User: The target is an MmcQ/YjbR family DNA-binding protein from Brevundimonas.

Target sequence: MTRDEVRALLLSLPGVEDGVSYGEPSFKVAGKFFTWLRPKLDDSIVVHLDNLDERELLIEMDPATFHFTDHYRDHPIVLARIAAVDPVWLKAALERRWRKVAPKRLVKDYDAA

Starting antibody Fv, numbered sequentially along each chain: VH: QVQLQESGPGLVKPSETLSLTCTVSGFSISGAIIHWVRQAPGKGLEWLGVISTTGLTGYNTPFTSRLTISVDTSKNQFSLKLSSVTAADTAVYYCARARQLSLDHWGQGTLVTVSS VL: EIVLTQSPDFQSVTPKEKVTITCRASQSVSNYLHWYQQKPDQSPKLLIKHISTLESGIPSRFSGSGSGTDFTLTINSLEAEDAATYYCQQQYKNPGTFGQGTKLEIK

Here is the predicted structure of the unmutated complex.
Amino acid sequence: MTRDEVRALLLSLPGVEDGVSYGEPSFKVAGKFFTWLRPKLDDSIVVHLDNLDERELLIEMDPATFHFTDHYRDHPIVLARIAAVDPVWLKAALERRWRKVAPKRLVKDYDAA
Amino acid sequence: QVQLQESGPGLVKPSETLSLTCTVSGFSISGAIIHWVRQAPGKGLEWLGVISTTGLTGYNTPFTSRLTISVDTSKNQFSLKLSSVTAADTAVYYCARARQLSLDHWGQGTLVTVSS
Amino acid sequence: EIVLTQSPDFQSVTPKEKVTITCRASQSVSNYLHWYQQKPDQSPKLLIKHISTLESGIPSRFSGSGSGTDFTLTINSLEAEDAATYYCQQQYKNPGTFGQGTKLEIK
Repeated sequence: MTRDEVRALLLSLPGVEDGVSYGEPSFKVAGKFFTWLRPKLDDSIVVHLDNLDERELLIEMDPATFHFTDHYRDHPIVLARIAAVDPVWLKAALERRWRKVAPKRLVKDYDAA
Repeated sequence: QVQLQESGPGLVKPSETLSLTCTVSGFSISGAIIHWVRQAPGKGLEWLGVISTTGLTGYNTPFTSRLTISVDTSKNQFSLKLSSVTAADTAVYYCARARQLSLDHWGQGTLVTVSS
Repeated sequence: EIVLTQSPDFQSVTPKEKVTITCRASQSVSNYLHWYQQKPDQSPKLLIKHISTLESGIPSRFSGSGSGTDFTLTINSLEAEDAATYYCQQQYKNPGTFGQGTKLEIK
């Protein structure tokens, strides 16, 4: 994917707004932190996971796409290289995170459509 | 002392489901990652997929519709099911443990023959 | 998918000889290139991980080298027990793939 395609995917989720954090693109849902893009970390997107075992599996399968830095070691987070990440996988992963962060009303409206 | 042991029927009829079990011992199953690899007689190695002990899986693309890999942590067992088999699925099937992104221990393998 | 092409497919060798096996990837695999030995009627055994790191218990006559797309397994002084089929493997990009194998036989 390209960076512009990833931005478009993020902004397609209800209530997602773009911004900047520490000089890098960041995204919020209804004022709450959603995720960000990390150009400085091998042009990756931060993807929140359910657990550290999921990260280990993703890296085991596909280290061309998935990595992490020591900053994220104890957090259920993986970095996905934008140039290598599968769009279908990324959309599903971002939607799972969005459901956890977004106000329940937005989630209900989304599921009813 | 790390041991992996595949087991299952040696003969499966075409169109049926191949079912295998990998029993592991000599290491903590917590956080383990197990790969499945097969080898047709006289041929090379083919990667099938991978599973974590929490049941997360990844499959080789041609197999995504037919392959199911699962785990039963209470029995120290990983299982493989391959549906709708043909003669092309005749192979020795291996389970292998991943460490440092390489397969450091392999089971002995089990031959499955698909024949009428 | 990343194709690994080994050379040669087969080699008849004399003990004490230096043997070189090559593995060429269709695209970069970074350092996620591993070598396995498979003796007749046995399962594969990890020899070398991440291009050049010997697995514990593997004799020092085995070594690996290369980068990016071109990799080499070397047996510096072949022993009779080294008669086997050797496979390179990448686990850099899904799906993981193996080379077609190189069979070494003793003359």

Advisor: All structures and outcomes here are model predictions, not experimental results.

User: What do heavy-chain V50L and L56Y do?

Advisor: The start has no reliable pose, so the old contacts are unknown. The design ranks lower, and the start remains the current lead. Its pose is uncertain too, leaving the drop unexplained.

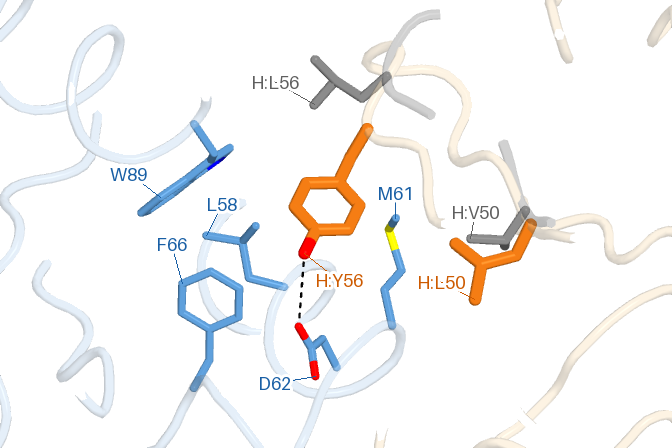
Heavy-chain V50L and L56Y near target Leu58, Met61 and Asp62, with the old binder laid onto the new pose (old side chains gray, new orange, target blue). The close-ups each come from a single predicted structure, whose polar contacts are dashed; the text counts only contacts that most of the models share.

User: And heavy-chain I33F?

Advisor: Ile33's contacts are likewise unknown. Computed binding goes up sharply, making this the current lead. The Fv now has a defined pose, with Phe33 against target Glu56, Leu57 and Glu60. The broad ring probably covers this helical patch better than isoleucine.

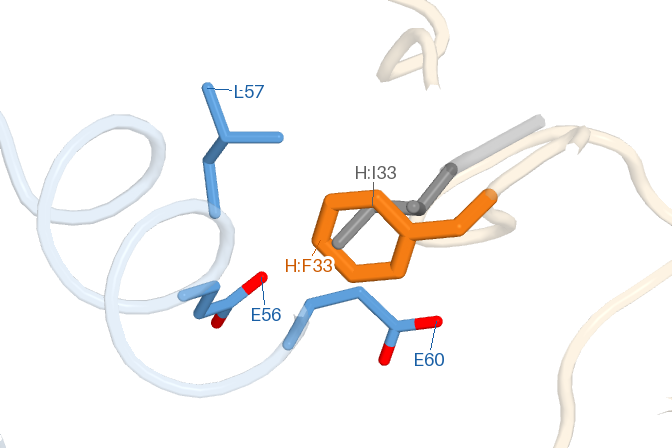
Heavy-chain I33F with target Glu56, Leu57 and Glu60.

User: What about heavy-chain V50L with light-chain K93R?

Advisor: Val50 touches target Leu57 and Met61, and Lys93 touches target Ala64. The calculation disfavors the pair, so neither stays. Those contacts persist and Arg93 hydrogen-bonds to the target's Ala84 backbone, but heavy-chain His35 stops packing against target Glu60, perhaps through crowding.

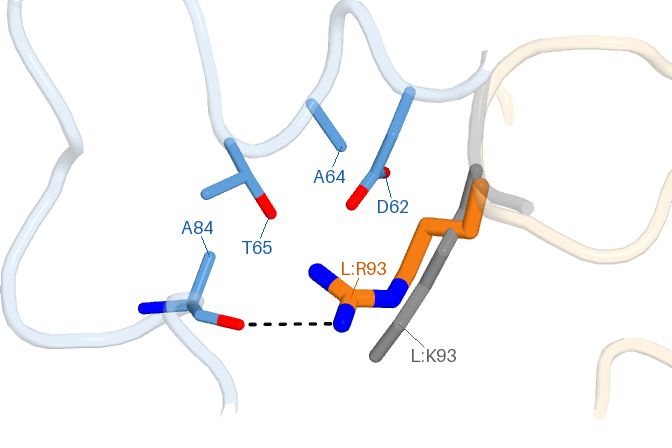
Light-chain K93R with target Asp62, Ala64, Thr65 and Ala84.

User: Heavy-chain G58Y with light-chain K93Y?

Advisor: Gly58 grazes target Leu57 and Met61, while Lys93 rests on target Ala64. This ranks lower. The tyrosines meet target Met61 and Ala64 respectively, but heavy-chain His35 loses its packing against target Glu60, as does light-chain Asn94 against target Met61. Added bulk may shift the fit.

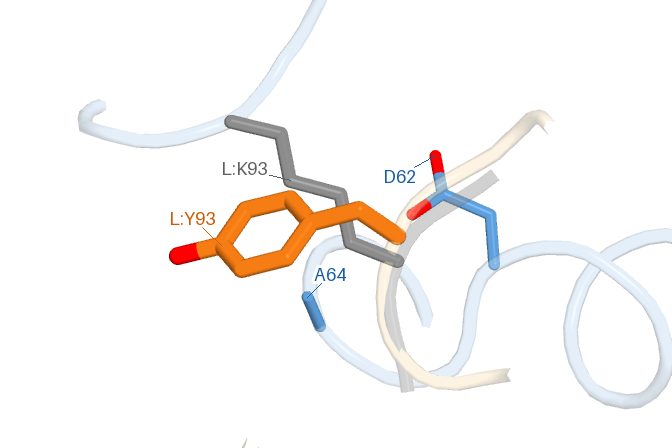
Light-chain K93Y with target Asp62 and Ala64.

User: And heavy-chain G58F alone?

Advisor: Replacing that glycine, which only skims the target, is predicted to diminish binding. Phe58 reaches target Leu57, Leu58 and Met61, yet heavy-chain His35 again loses its packing against target Glu60. A large residue here probably props the surfaces apart.

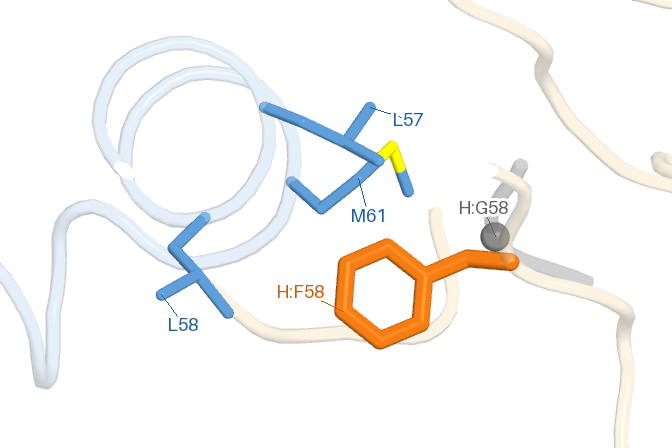
Heavy-chain G58F with target Leu57, Leu58 and Met61.

User: How do heavy-chain A98S and light-chain K93R fare?

Advisor: Ala98 hardly reaches target Glu60, and Lys93 lies against target Ala64. The calculation strongly favors this design, which becomes the current lead. Arg93 keeps the lysine's contact, Ser98 hydrogen-bonds to target Glu60, and light-chain Gln91 now bonds to that glutamate's side chain and backbone. This polar network is a likely reason, though neither change is isolated.

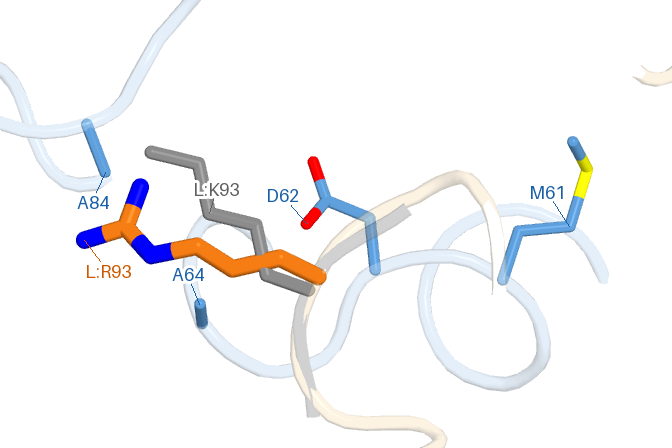
Light-chain K93R with target Met61, Asp62, Ala64 and Ala84.

User: Heavy-chain S52N and Y59W?

Advisor: Ser52 has no lasting contact, and Tyr59 brushes target Met61. Computed binding goes down steeply. Asn52 just reaches target Asp53, and Trp59 has no steady partner. Heavy-chain Thr54 lets go of target Asp53, and light-chain Gln91 of the target's Glu60 backbone, suggesting a disturbed loop.

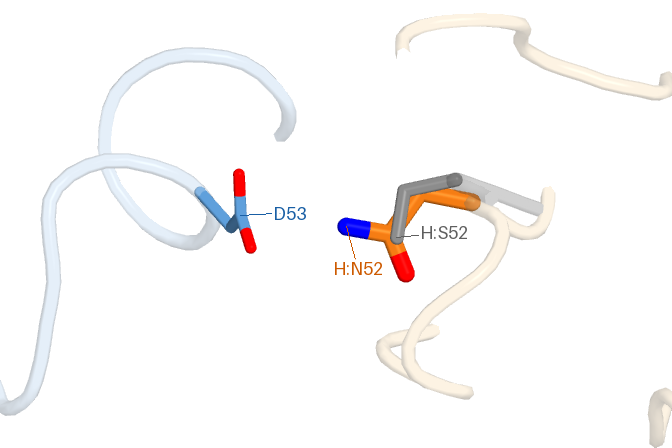
Heavy-chain S52N with target Asp53.

User: What happens with heavy-chain F33E and T54S?

Advisor: Phe33 covers target Glu56, Leu57 and Glu60, while Thr54 hydrogen-bonds to target Asp53. The design ranks far lower and has no dependable pose. A carboxylate facing two glutamates is plausibly repelled, though T54S may contribute.

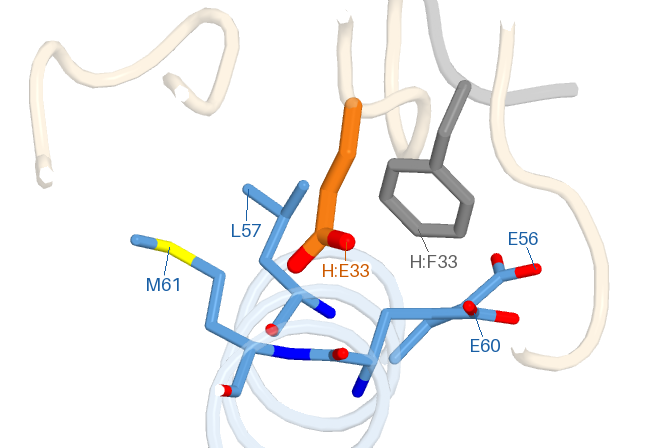
Heavy-chain F33E with target Glu56, Leu57, Glu60 and Met61.

User: Heavy-chain L56T?

Advisor: Leu56 lies along target Asp53 and Glu54. The change is disfavored. Thr56 hydrogen-bonds to target Asp53 and touches target Leu57, but light-chain Gln91 and Asn94 lose hydrogen bonds to target Glu60 and Asp62 respectively. The new local fit may tilt the Fv at the light chain's expense.

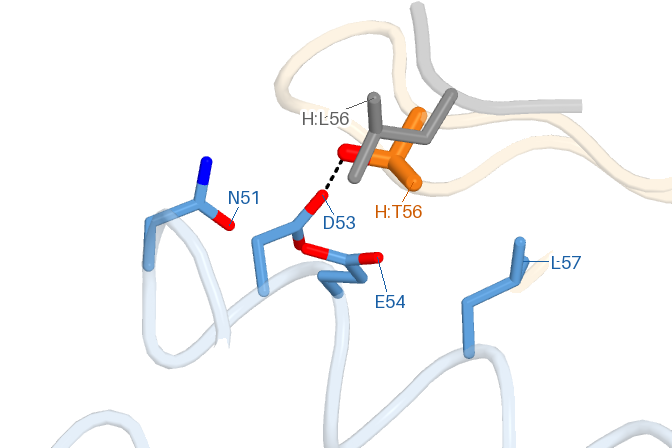
Heavy-chain L56T with target Asn51, Asp53, Glu54 and Leu57.

User: And heavy-chain S52Y with L56Y?

Advisor: Ser52 has no regular partner, whereas Leu56 meets target Asp53 and Glu54. The pair is predicted to diminish binding greatly. The pose becomes uncertain, possibly because two large rings overfill this loop.

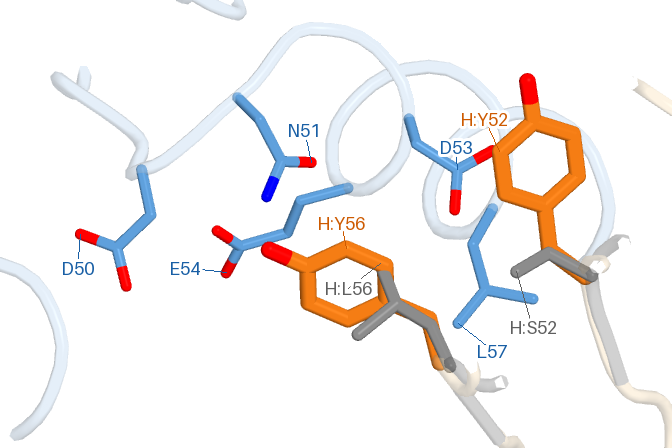
Heavy-chain S52Y and L56Y laid onto the earlier design's pose, near target Asp53, Glu54 and Leu57.

User: Heavy-chain H35T with light-chain Y92T?

Advisor: His35 packs against and hydrogen-bonds to target Glu60. Tyr92 touches target Pro63 and Ala64, pairing backbones with the latter. This ranks much lower. Thr35 loses contact, Thr92 keeps only the backbone bond, and light-chain Gln91 releases target Glu60. New links from light-chain Arg93 to target Asp62 and Thr65 apparently cannot compensate.

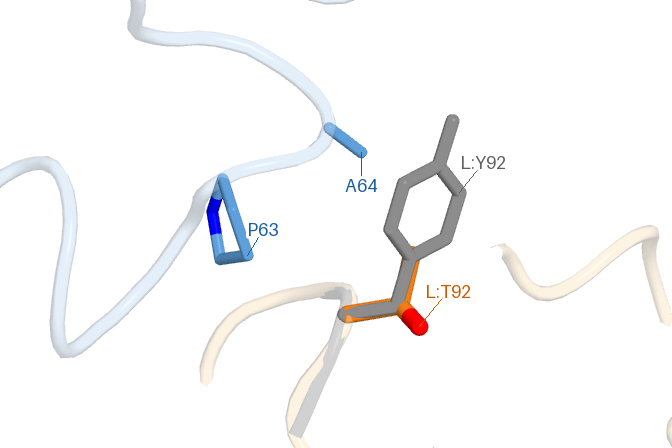
Light-chain Y92T with target Pro63 and Ala64.

User: What about heavy-chain S98A and L101R?

Advisor: Ser98 hydrogen-bonds to target Glu60, and Leu101 sits against target Glu60 and Pro63. The calculation strongly disfavors the pair. Arg101 bonds to the target's Ile59 backbone and still touches Glu60, but that glutamate loses its hydrogen bonds to heavy-chain position 98 and light-chain Gln91, probably the greater cost.

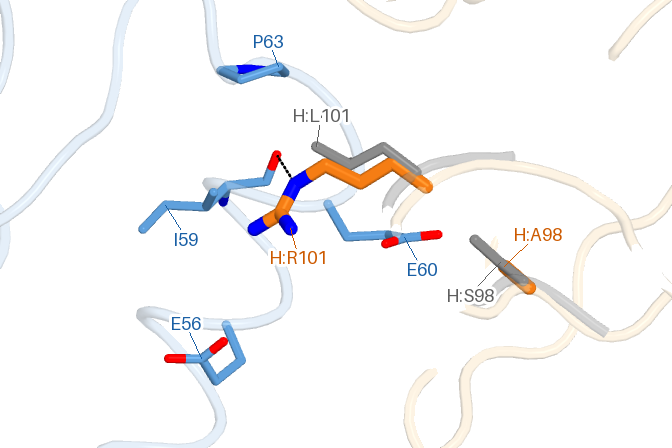
Heavy-chain S98A and L101R with target Glu56, Ile59, Glu60 and Pro63.

User: Heavy-chain T53G with light-chain Q91R?

Advisor: Thr53 makes no consistent contact, while Gln91 hydrogen-bonds to target Glu60's side chain and backbone. The design is predicted to boost binding and becomes the current lead. Arg91 keeps the backbone bond and forms a salt bridge with that glutamate. Charge pairing is a plausible reason, though Gly53, also without a partner, could help by relaxing its loop.

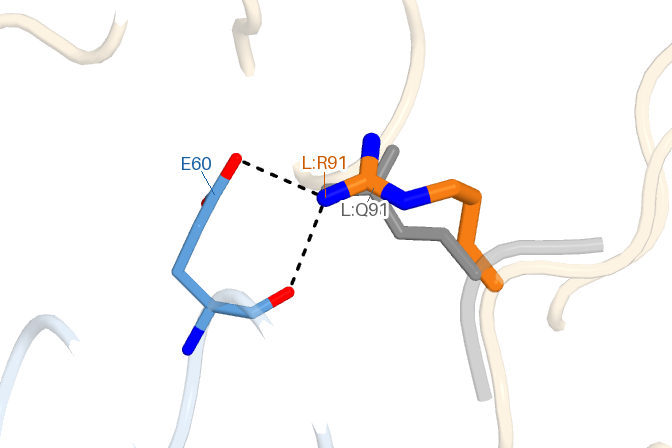
Light-chain Q91R with target Glu60.

User: Light-chain Y92W and N94D?

Advisor: Tyr92 contacts target Ala64, and Asn94 target Met61 and Asp62, through packing and backbone hydrogen bonds. Computed binding goes down sharply. Most contacts survive and Trp92 adds target Pro63, but Asp94 lacks the bond to target Asp62. The two aspartates may repel, although the changes are not separated.

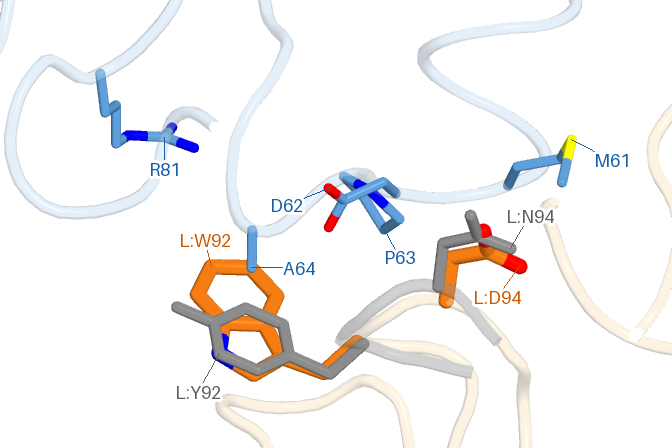
Light-chain Y92W and N94D with target Met61, Asp62, Pro63 and Ala64.

User: And heavy-chain L101Q with light-chain N94G?

Advisor: Leu101 touches target Glu60 and Pro63, and Asn94 target Met61 and Asp62. The design ranks lower. Gln101 and Gly94 make only hydrogen bonds, to the target's backbone at Ile59 and Met61 respectively, so lost packing is the likely cause.

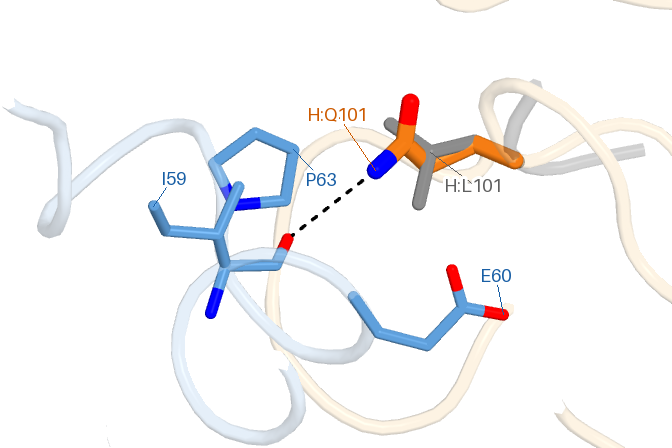
Heavy-chain L101Q with target Ile59, Glu60 and Pro63.

User: Heavy-chain F33N and T57L?

Advisor: Phe33 spans target Glu56, Leu57 and Glu60, and Thr57 grazes target Leu57. This is heavily disfavored. The new leucine adds no contact, Asn33 reaches only target Glu60, and heavy-chain Thr54 stops packing against target Asp53. Reduced coverage of the helix may explain it.

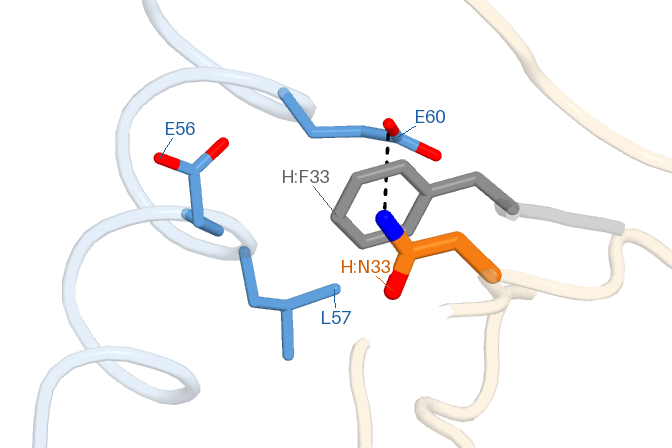
Heavy-chain F33N with target Glu56, Leu57 and Glu60.

User: How about heavy-chain G58I and S98W?

Advisor: Gly58 skims target Leu57 and Met61, while Ser98 hydrogen-bonds to target Glu60. The design ranks far lower. Packing around target Leu57 and Met61 grows, and Trp98 keeps the hydrogen bond, but heavy-chain His35 loses target Glu60 entirely. The bulk probably displaces that histidine.

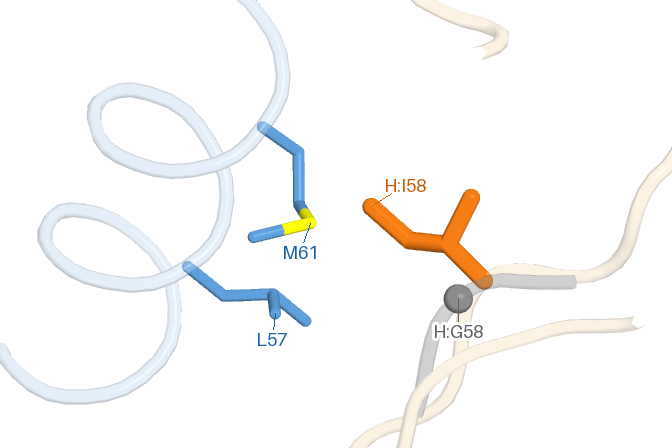
Heavy-chain G58I with target Leu57 and Met61.

User: Which design ranks highest overall?

Advisor: The current lead, carrying heavy-chain I33F, T53G and A98S with light-chain Q91R and K93R. It ranks far above the start, and its interface is confidently predicted.

Its sequence: VH: QVQLQESGPGLVKPSETLSLTCTVSGFSISGAFIHWVRQAPGKGLEWLGVISGTGLTGYNTPFTSRLTISVDTSKNQFSLKLSSVTAADTAVYYCARSRQLSLDHWGQGTLVTVSS VL: EIVLTQSPDFQSVTPKEKVTITCRASQSVSNYLHWYQQKPDQSPKLLIKHISTLESGIPSRFSGSGSGTDFTLTINSLEAEDAATYYCQQRYRNPGTFGQGTKLEIK

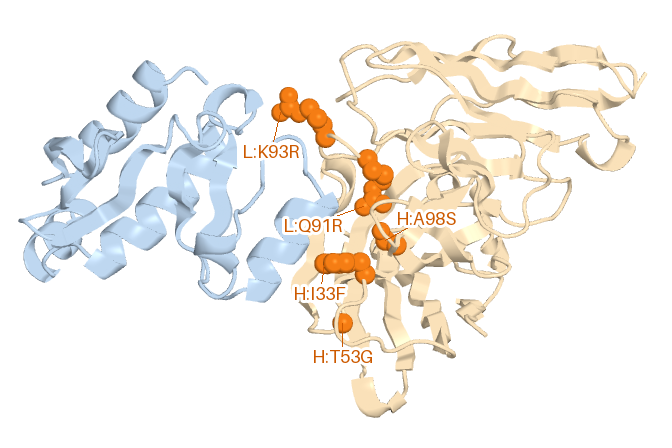
The final complex, with the target pale blue, the binder pale orange and side chains that differ from the start as orange spheres.

User: What does this target want from a binder?

Advisor: The predictions favor surrounding target Glu60, on an acidic helix, with hydrogen-bond donors and positive charge: heavy-chain His35, a small Ser98, and light-chain Arg91. Beside these they favor an aromatic ring at heavy-chain 33, the only gain traced to a single change, and nonpolar heavy-chain Val50 and Leu101 against target Met61 and Pro63 respectively.

At one edge, heavy-chain Thr54 and Leu56 hold target Asp53. At the other, light-chain Tyr32 covers target Pro63, while light-chain Tyr92, Arg93 and a neutral Asn94 supply packing and backbone hydrogen bonds around target Met61 to Ala64.

The predictions disfavor acidic residues at heavy-chain 33 or light-chain 94, bulk at heavy-chain 52, 58 or 98, and polar replacements for the interface leucines, though most of that evidence comes from paired changes. Designs that gain contacts elsewhere while loosening the hold on target Glu60 consistently rank lower.